Designing a minibinder against FliW

The surface of FliW that our binder covers combines the exposed edge of a strand, a neighbouring hydrophobic patch and a rim of polar, often acidic, side chains. The target is this flagellar assembly factor from Peribacillus, and the binder is a 63-residue protein that meets it with a short strand and two helices.

The target sequence: MLIQTKYHDQVEIKEQAILQFQDGIPGFLDEKEFVLLSLAEELHVLQSIKTKEVAFIIINPFISFKDYDLTLDENTIEQLKIEKSEQVQVFTIMSVKHPFNKSTINLAAPVVINVTHKKGKQVILQKTDYSIRTPLPELVLGKKG

The starting binder: LHPYRITPPRFLEGQELRMAMLRRRMDRLVREGGDFEEYMDTKAAFMATLALYRIIMRQWYGQ

Here is the predicted structure of the unmutated complex.
């Protein structure tokens, strides 16, 4: 199927690539279908199927935060149908700023995806000191040189 | 399943297991003359998983 995207213009996607976000995403509760698109080596876009302008630039937090540690509660495991560790991908949403080195990532609310069952959720971590505006590490930027 | 803790070593182990699973699926598709499009999708998923794994290993573990 053909969809309109914020950063890739028009793309053709397969129905099996569609990720179900049963509860939407905070602030976008009626957006329930997304696709994962590559933007760069370390950057991806979580793109709404139906709404071109609804797209989130995301990065895997383990690339840059070697002590990042999160616990998924039982409700999240059941909702996402997580059965095995190889099903799980983790992303964090970037708040892109100008200049780009002022960008931040939300470590307090990762996006967790079961890539086998095609289910995702933005999980609000409980009892954490992680920031919703964690500075972007220079390592994410180091490939341009 | 109890609450599931994800740490960098556990995340990497999950990626290793995923690569192994995808490799076995590719091998089976070749052996049995499986659907070419399924093979190419599986290969793409394997390559994406490997790329992520290598970036993390390089950035934090010196590969």
């Amino acid at each position: 199927m053909l969809i309109q995207t914020k950063y890739h213009d028009q793309v053709e996607i397969k129905e099996q690539a569609i990720l179900q976000f049963q509860d939407g995403i905070p602030g976008f509760l009626d957006e329930k279908e997304f696709v994962l698109l590559s933007l760069a080596e370390e950057l991806h876009v979580l793109q709404s199927i139906k709404t071109k302008e609804v797209a989130f630039i995301i990065i895997n937090p383990f690339i840059s935060f070697k002590d990042y540690d999160l616990t998924l509660d039982e409700n999240t495991i059941e909702q996402l149908k997580i059965e095995k560790s190889e099903q799980v991908q983790v992303f964090t949403i970037m708040s892109v700023k100008h200049p780009f080195n002022k960008s931040t990532i939300n470590l307090a609310a990762p996006v967790v995806i079961n890539v086998t069952h095609k289910k995702g959720k933005q999980v609000i971590l409980q009892k954490t000191d992680y920031s919703i505006r964690t500075p972007l590490p220079e390592l994410v930027l180091g490939k341009k040189g | 399943l109890h609450p599931y803790r994800i740490t960098p070593p556990r995340f990497l182990e999950g990626q290793e297991l995923r690569m192994a699973m995808l490799r076995r699926r590719m091998d089976r598709l070749v052996r049995e003359g499986g659907d070419f499009e399924e093979y190419m999708d599986t290969k793409a998923a394997f390559m994406a998983t490997l790329a992520l794994y290598r970036i993390i290993m390089r950035q934090w573990y010196g590969q």

Every structure and outcome here is a computed prediction, and nothing has been measured in the laboratory. Each design is made from the best so far, called the template, and compared with it.

We begin with F11->L. In the binder's first helix, F11 rests against the target's N60, F62, Q89 and V90. Is this design predicted to bind more or less avidly than the template?

Result: Far less avidly, with no reliable placement on the target. Leucine probably cannot fill the space that the aromatic ring occupies.

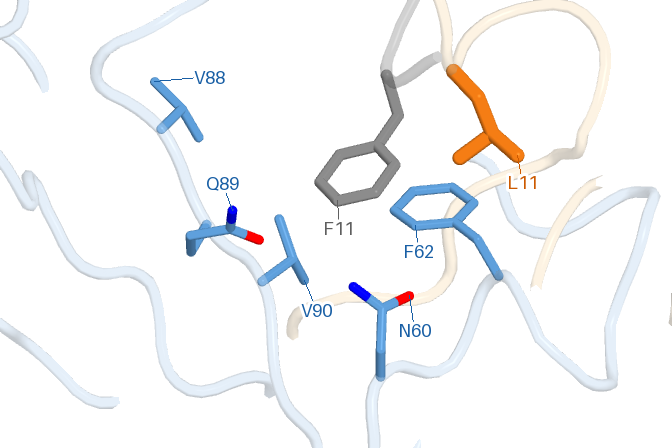
F11->L laid onto the earlier pose near target N60, F62, Q89 and V90, with the old side chain gray, the new one orange and target residues blue. Only one of the repeated predictions is pictured each time, with dashes for its possible hydrogen bonds; some don't hold up in repeat predictions, and the text doesn't count them.

Now take L1->Q, at the binder's tip, where leucine only grazes the target's E74. Should we consider this a downgrade?

Result: No, the predicted move is essentially lateral, and the template stays. Glutamine leans on E74 while binder R5 loses some contact with target D69, apparently to little net effect.

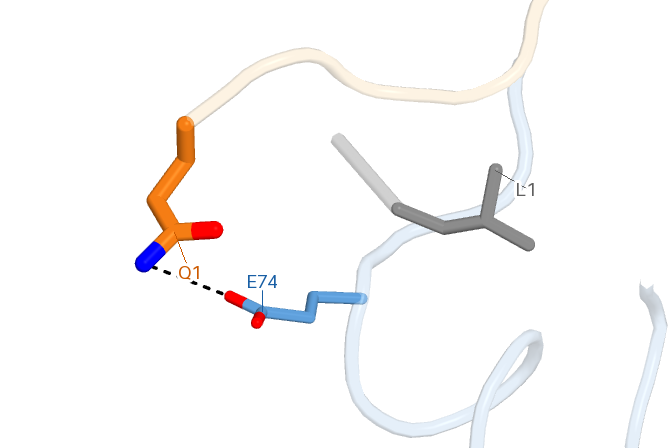
L1->Q beside target E74, with the old binder laid onto the new pose.

R10->E and L52->E come together. Binder R10 has no lasting contact, while L52, in the second helix, lies against the target's N60 and I63. Does the pair make the modelled association less stable?

Result: No, more stable, and both changes enter the template. E52 hydrogen-bonds to target H44 and N60 while still touching I63, and E10 brushes target S85. The new bonds are a plausible cause, but we cannot divide the credit.

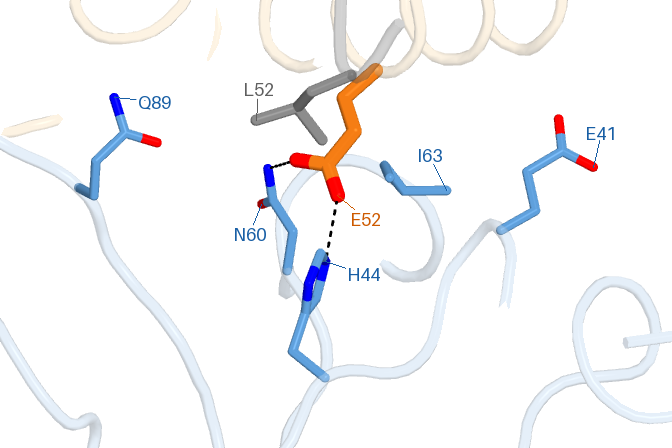
L52->E among target H44, N60 and I63.

E10->D shortens the binder side chain that brushes target S85. What would you expect?

Result: Expect weaker binding. Aspartate makes no steady contact. So faint a loss explains little, though aspartate's poorer fit to a helix may contribute.

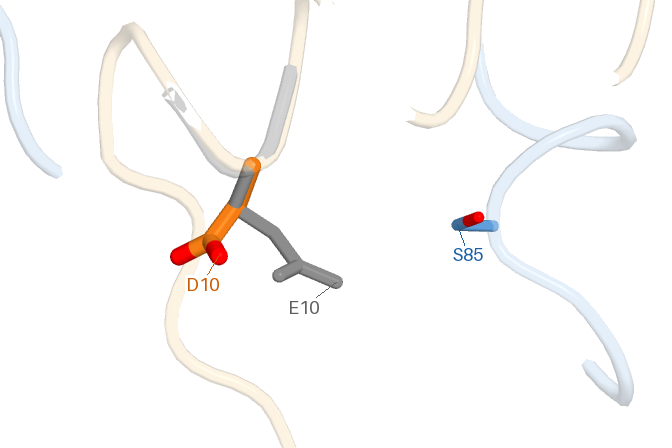
E10->D near target S85.

Consider F11->H with E52->Y. Binder F11 now touches target N60 and F62, and E52 bonds to H44 and N60. Is binding predicted to be more or less avid?

Result: Much less avid. H11 retains only F62. Y52 gives up H44 but reaches target N60, Q89, F91 and the V90 backbone, while binder I6 loses target F62 and binder I56 loses target I63. New contacts evidently need not repay disturbed ones, and either change could be responsible.

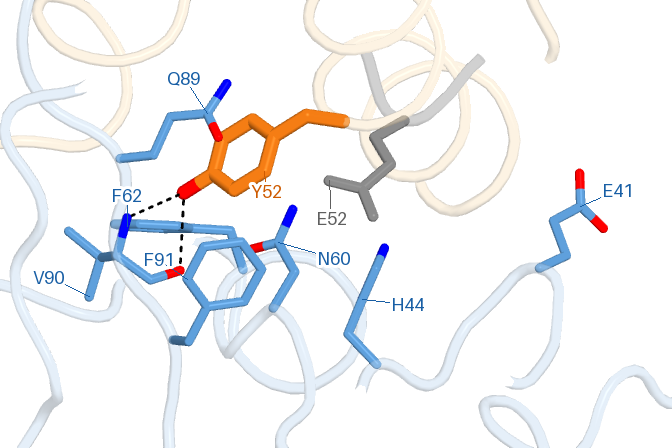
E52->Y among target H44, N60, Q89, V90 and F91.

E52->D keeps the charge of the glutamate that bonds to target H44 and N60. Would you call it a downgrade?

Result: Yes, a predicted downgrade. D52 touches target I63 but forms neither hydrogen bond, and binder F11, I55 and W60 lose contacts too. The shorter acid seems unable to reach its partners.

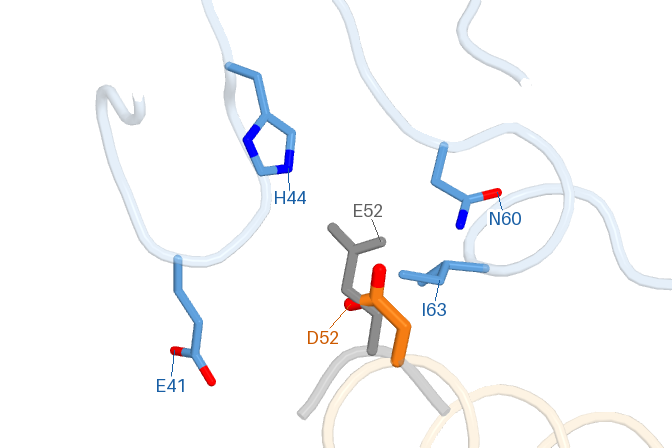
E52->D near target H44, N60 and I63.

P3->N alters the loop before the binder's strand, where proline skims target T71, L72 and I77. Does the association become less stable?

Result: No, it is predicted to become more stable, and N3 joins the template. Asparagine settles against T71 and hydrogen-bonds to the backbone of target E74. Removing the rigid proline may also help the loop adjust.

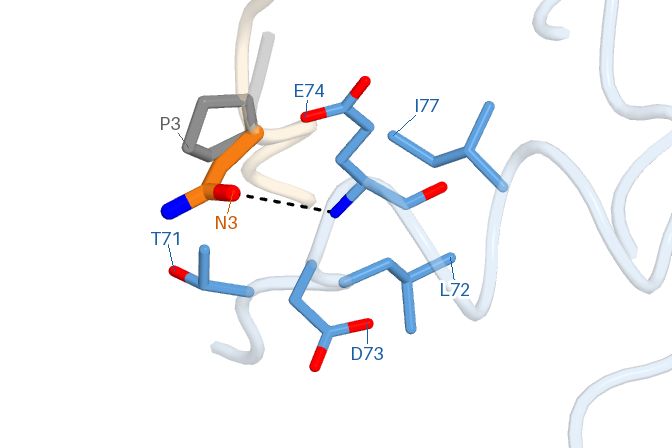
P3->N beside target T71, L72, E74 and I77.

In the binder's strand, R5 forms a salt bridge with target D69. What would you expect from R5->Y?

Result: Expect much weaker binding. The model finds no dependable arrangement for the complex. Tyrosine cannot supply the positive charge, which probably helps hold the strand in place.

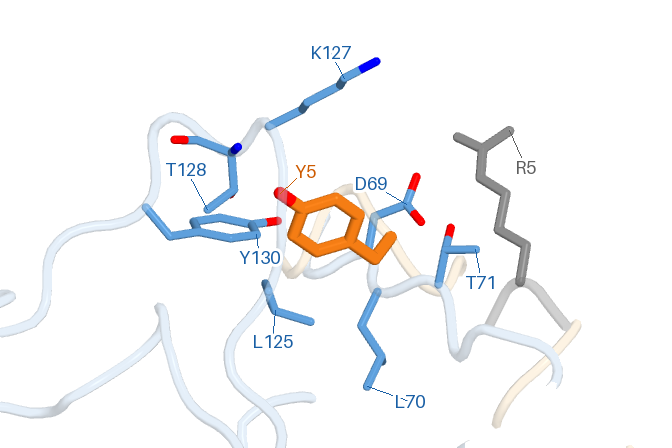
R5->Y laid onto the earlier pose near target D69, L70 and T71.

E52->K reverses the charge facing target H44 and N60. Should the computed binding be more or less avid?

Result: Far less avid, and the binder's position becomes uncertain. Lysine cannot accept hydrogen bonds as glutamate does, and since the original leucine was tolerated, the positive charge itself may be unwelcome.

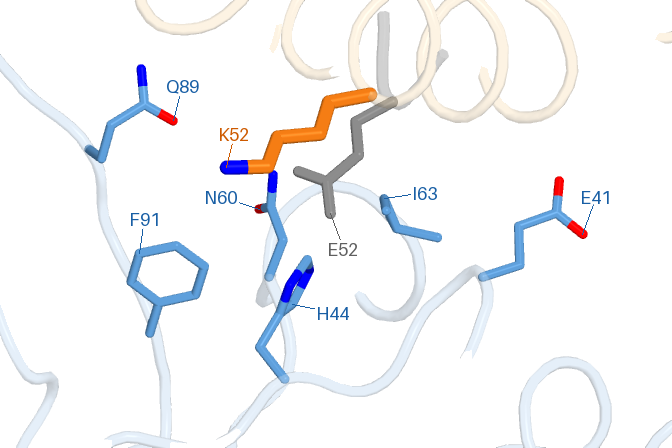
E52->K laid onto the earlier pose near target H44, N60 and I63.

N3->S puts a smaller residue where asparagine contacts target T71 and the E74 backbone. Is this a downgrade?

Result: No, the prediction is about level, and N3 stays. Serine only skims target T71, L72 and I77. The hydrogen bond therefore looks dispensable, and the earlier gain may owe more to removing proline.

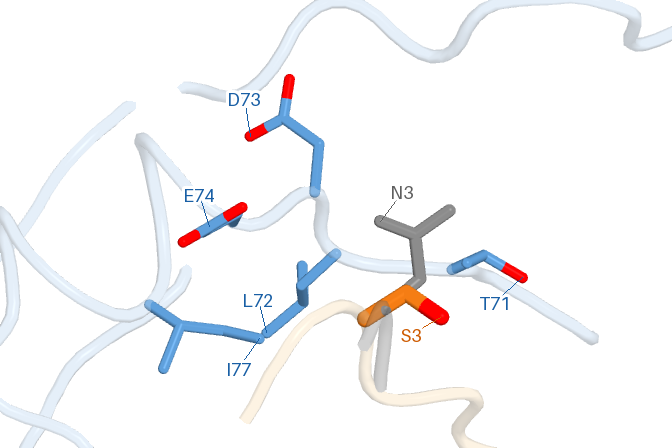
N3->S beside target T71, L72, E74 and I77.

Next come L1->S and E37->N. Binder L1 grazes target E74, and binder E37 forms a salt bridge with target K14. Do they destabilize the association?

Result: No, predicted stability is about the same, and neither is adopted. S1 has no steady partner, and N37 hardly reaches K14. Binder D41 also pairs with that lysine, perhaps making E37 redundant.

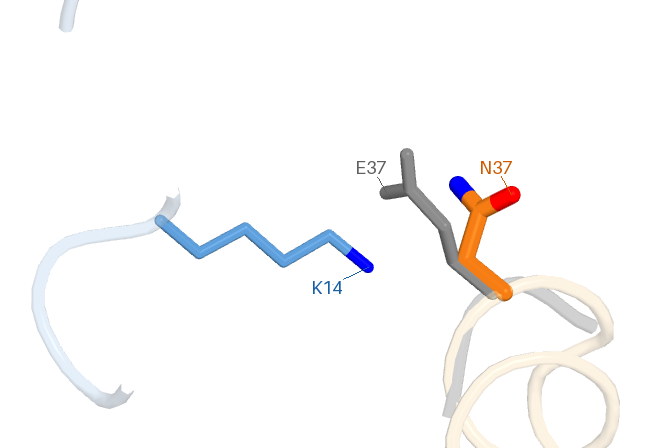
E37->N beside target K14.

I6->W enlarges a binder strand residue that nestles among target F62, L70 and L72 and pairs its backbone with L70. What should we expect?

Result: Expect far weaker binding, with no trustworthy docking. Tryptophan is probably too bulky for this space and may pry the strands apart.

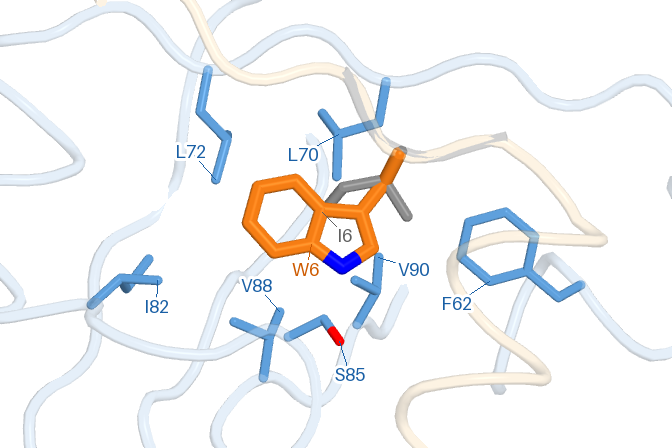
I6->W among target F62, L70 and L72.

R18->M changes a residue of the binder's first helix that lies against target E86. Is the design predicted to bind more or less avidly?

Result: Much less avidly. Methionine still lies against E86, so the contacts do not explain the drop. Losing a positive charge beside an acid is one possibility.

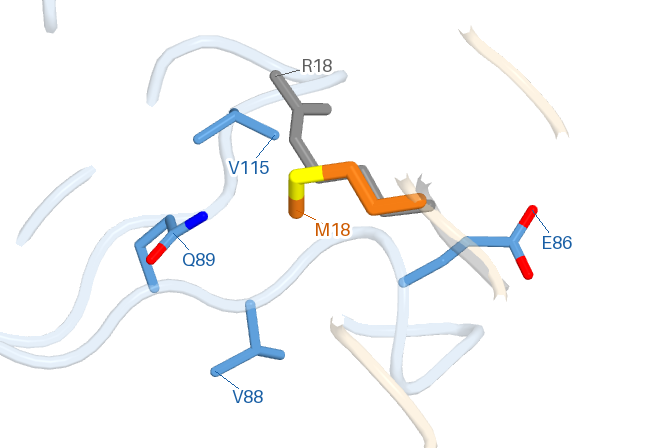
R18->M near target E86, V88 and Q89.

F11->L returns on the present template, where the ring touches target N60 and F62. Should it count as a downgrade here?

Result: Yes, a large predicted one. L11 keeps F62 but loses N60. Binder Q15 drops its bond to target Q89, although binder R18 gains bonds to the target's E86 and V88 backbone. The helix seems to settle differently without the ring.

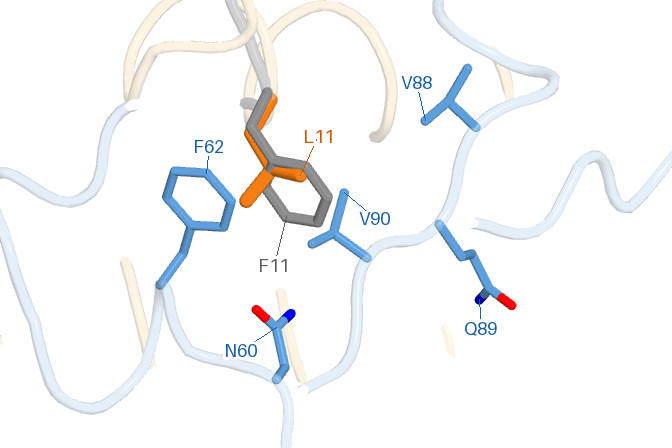
F11->L among target N60, F62, Q89 and V90.

G14->W adds a large side chain where the binder's first helix passes lightly over target S85 and E86. Does the association become less stable?

Result: Yes, far less stable in the model, which cannot settle on a binding position. Glycine probably permits a close approach that tryptophan blocks.

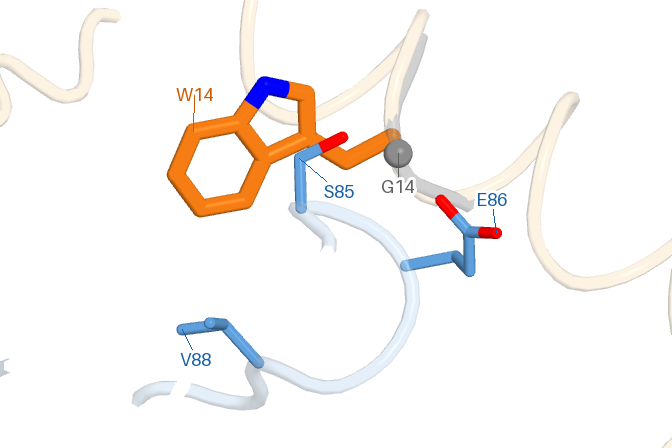
G14->W beside target S85, E86 and V88.

E10->Y brings a ring to the binder position that brushes target S85. What would you expect this time?

Result: Expect much weaker binding, and an ill-defined complex. The slight original contact does not account for this. A rigid ring may fit badly where flexible arginine and glutamate are accommodated.

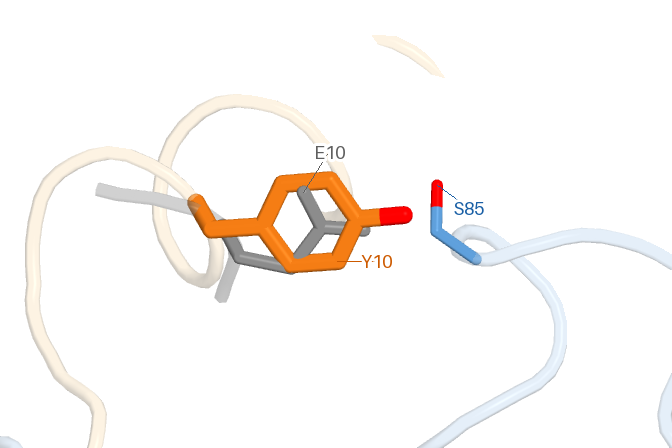
E10->Y laid onto the earlier pose near target S85.

P8->L alters the start of the binder's first helix, where proline meets target F62 and D67. Is the predicted binding more or less avid?

Result: More avid, and L8 enters the template. Leucine contacts target F62 and K66. Binder T7, F11 and W60 gain contact with target D69, V90 and F65 respectively, though E52 and W60 each lose an interaction with target I63. Leucine plausibly covers the hydrophobic patch better.

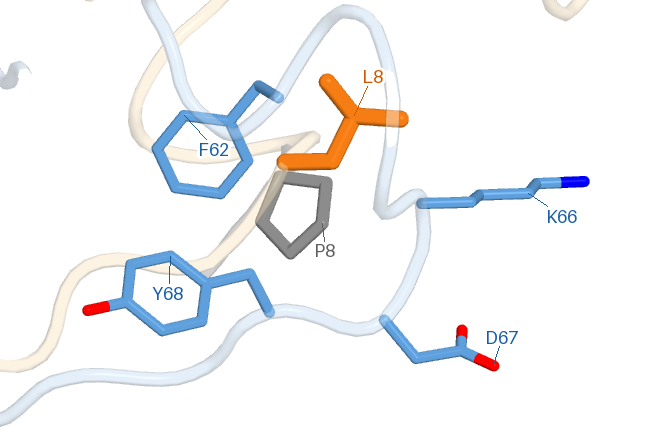
P8->L beside target F62, K66 and D67.

Take Q15->M with Q59->E. Binder Q15 hydrogen-bonds to target Q89, and binder Q59 to target K143. Is the pair a downgrade?

Result: Yes, according to the prediction. M15 finds no steady partner, and E59 lies against target L139 instead of bonding to K143. New contacts from binder F11 and R18 apparently do not compensate, but neither change can be singled out.

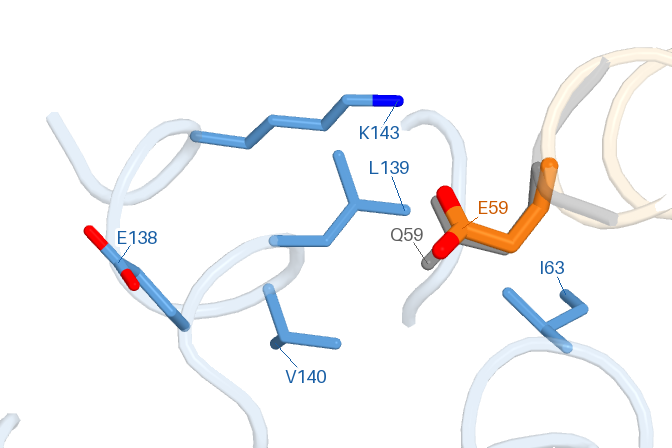
Q59->E near target L139 and K143.

W60->E replaces a binder tryptophan that spreads over target I63, S64, F65 and K66 and hydrogen-bonds to the F62 backbone. Does the association become less stable?

Result: Yes, it is predicted to be far less stable. Glutamate holds no lasting contact, presumably because it offers neither the broad ring nor its hydrogen-bond donor.

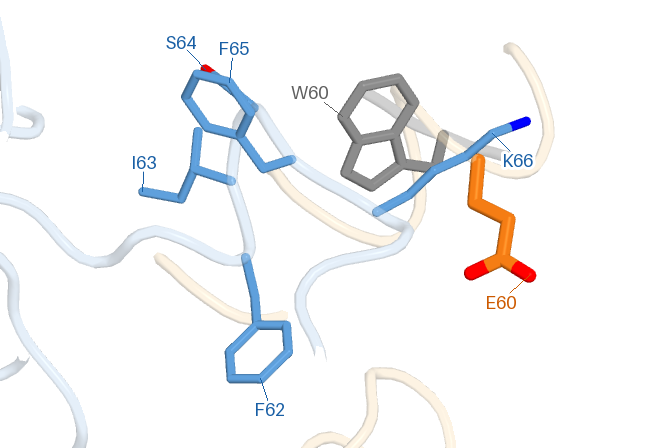
W60->E beside target F62, I63, S64, F65 and K66.

The best design overall carries P3->N, P8->L, R10->E and L52->E. It is predicted to bind far better than the starting binder, with a confidently modelled interface.

Its sequence: LHNYRITLPEFLEGQELRMAMLRRRMDRLVREGGDFEEYMDTKAAFMATLAEYRIIMRQWYGQ

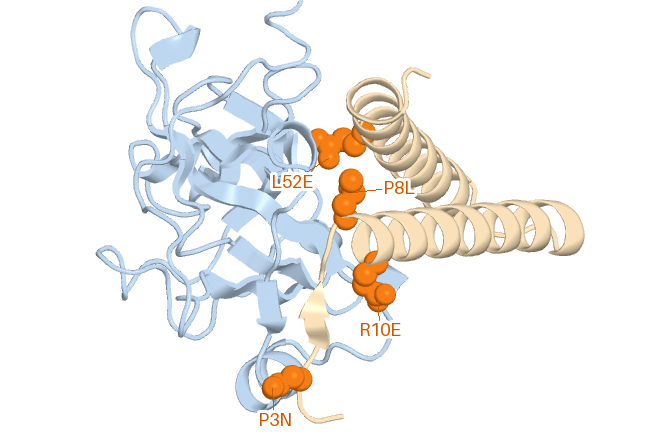
The final complex, with the target pale blue, the binder pale orange and the side chains that differ from the start as orange spheres.

What, then, does FliW want from a binder? The predictions favor a strand whose Y4 and I6 pair with target L72 and L70, with R5 supplying a positive charge for target D69. Around target F62 and I63, they favor well-fitted hydrophobic side chains: I6, L8, the ring of F11 and the broad ring of W60, accompanied by I55 and I56, which were never varied.

At the rim, they favor glutamate at binder position 52, long enough to reach target H44 and N60, and arginine at 18 beside target E86. Glutamate is preferred to aspartate or tyrosine at binder position 10, and asparagine or serine to proline at 3. The glutamines at 15 and 59 seem worth keeping, though they were only changed together, while positions 1 and 37 appear forgiving.

The predictions argue against tryptophan at binder positions 6 and 14, against giving up the rings at 11 and 60 or the charges at 5 and 18, and against a shorter acid or a lysine at 52.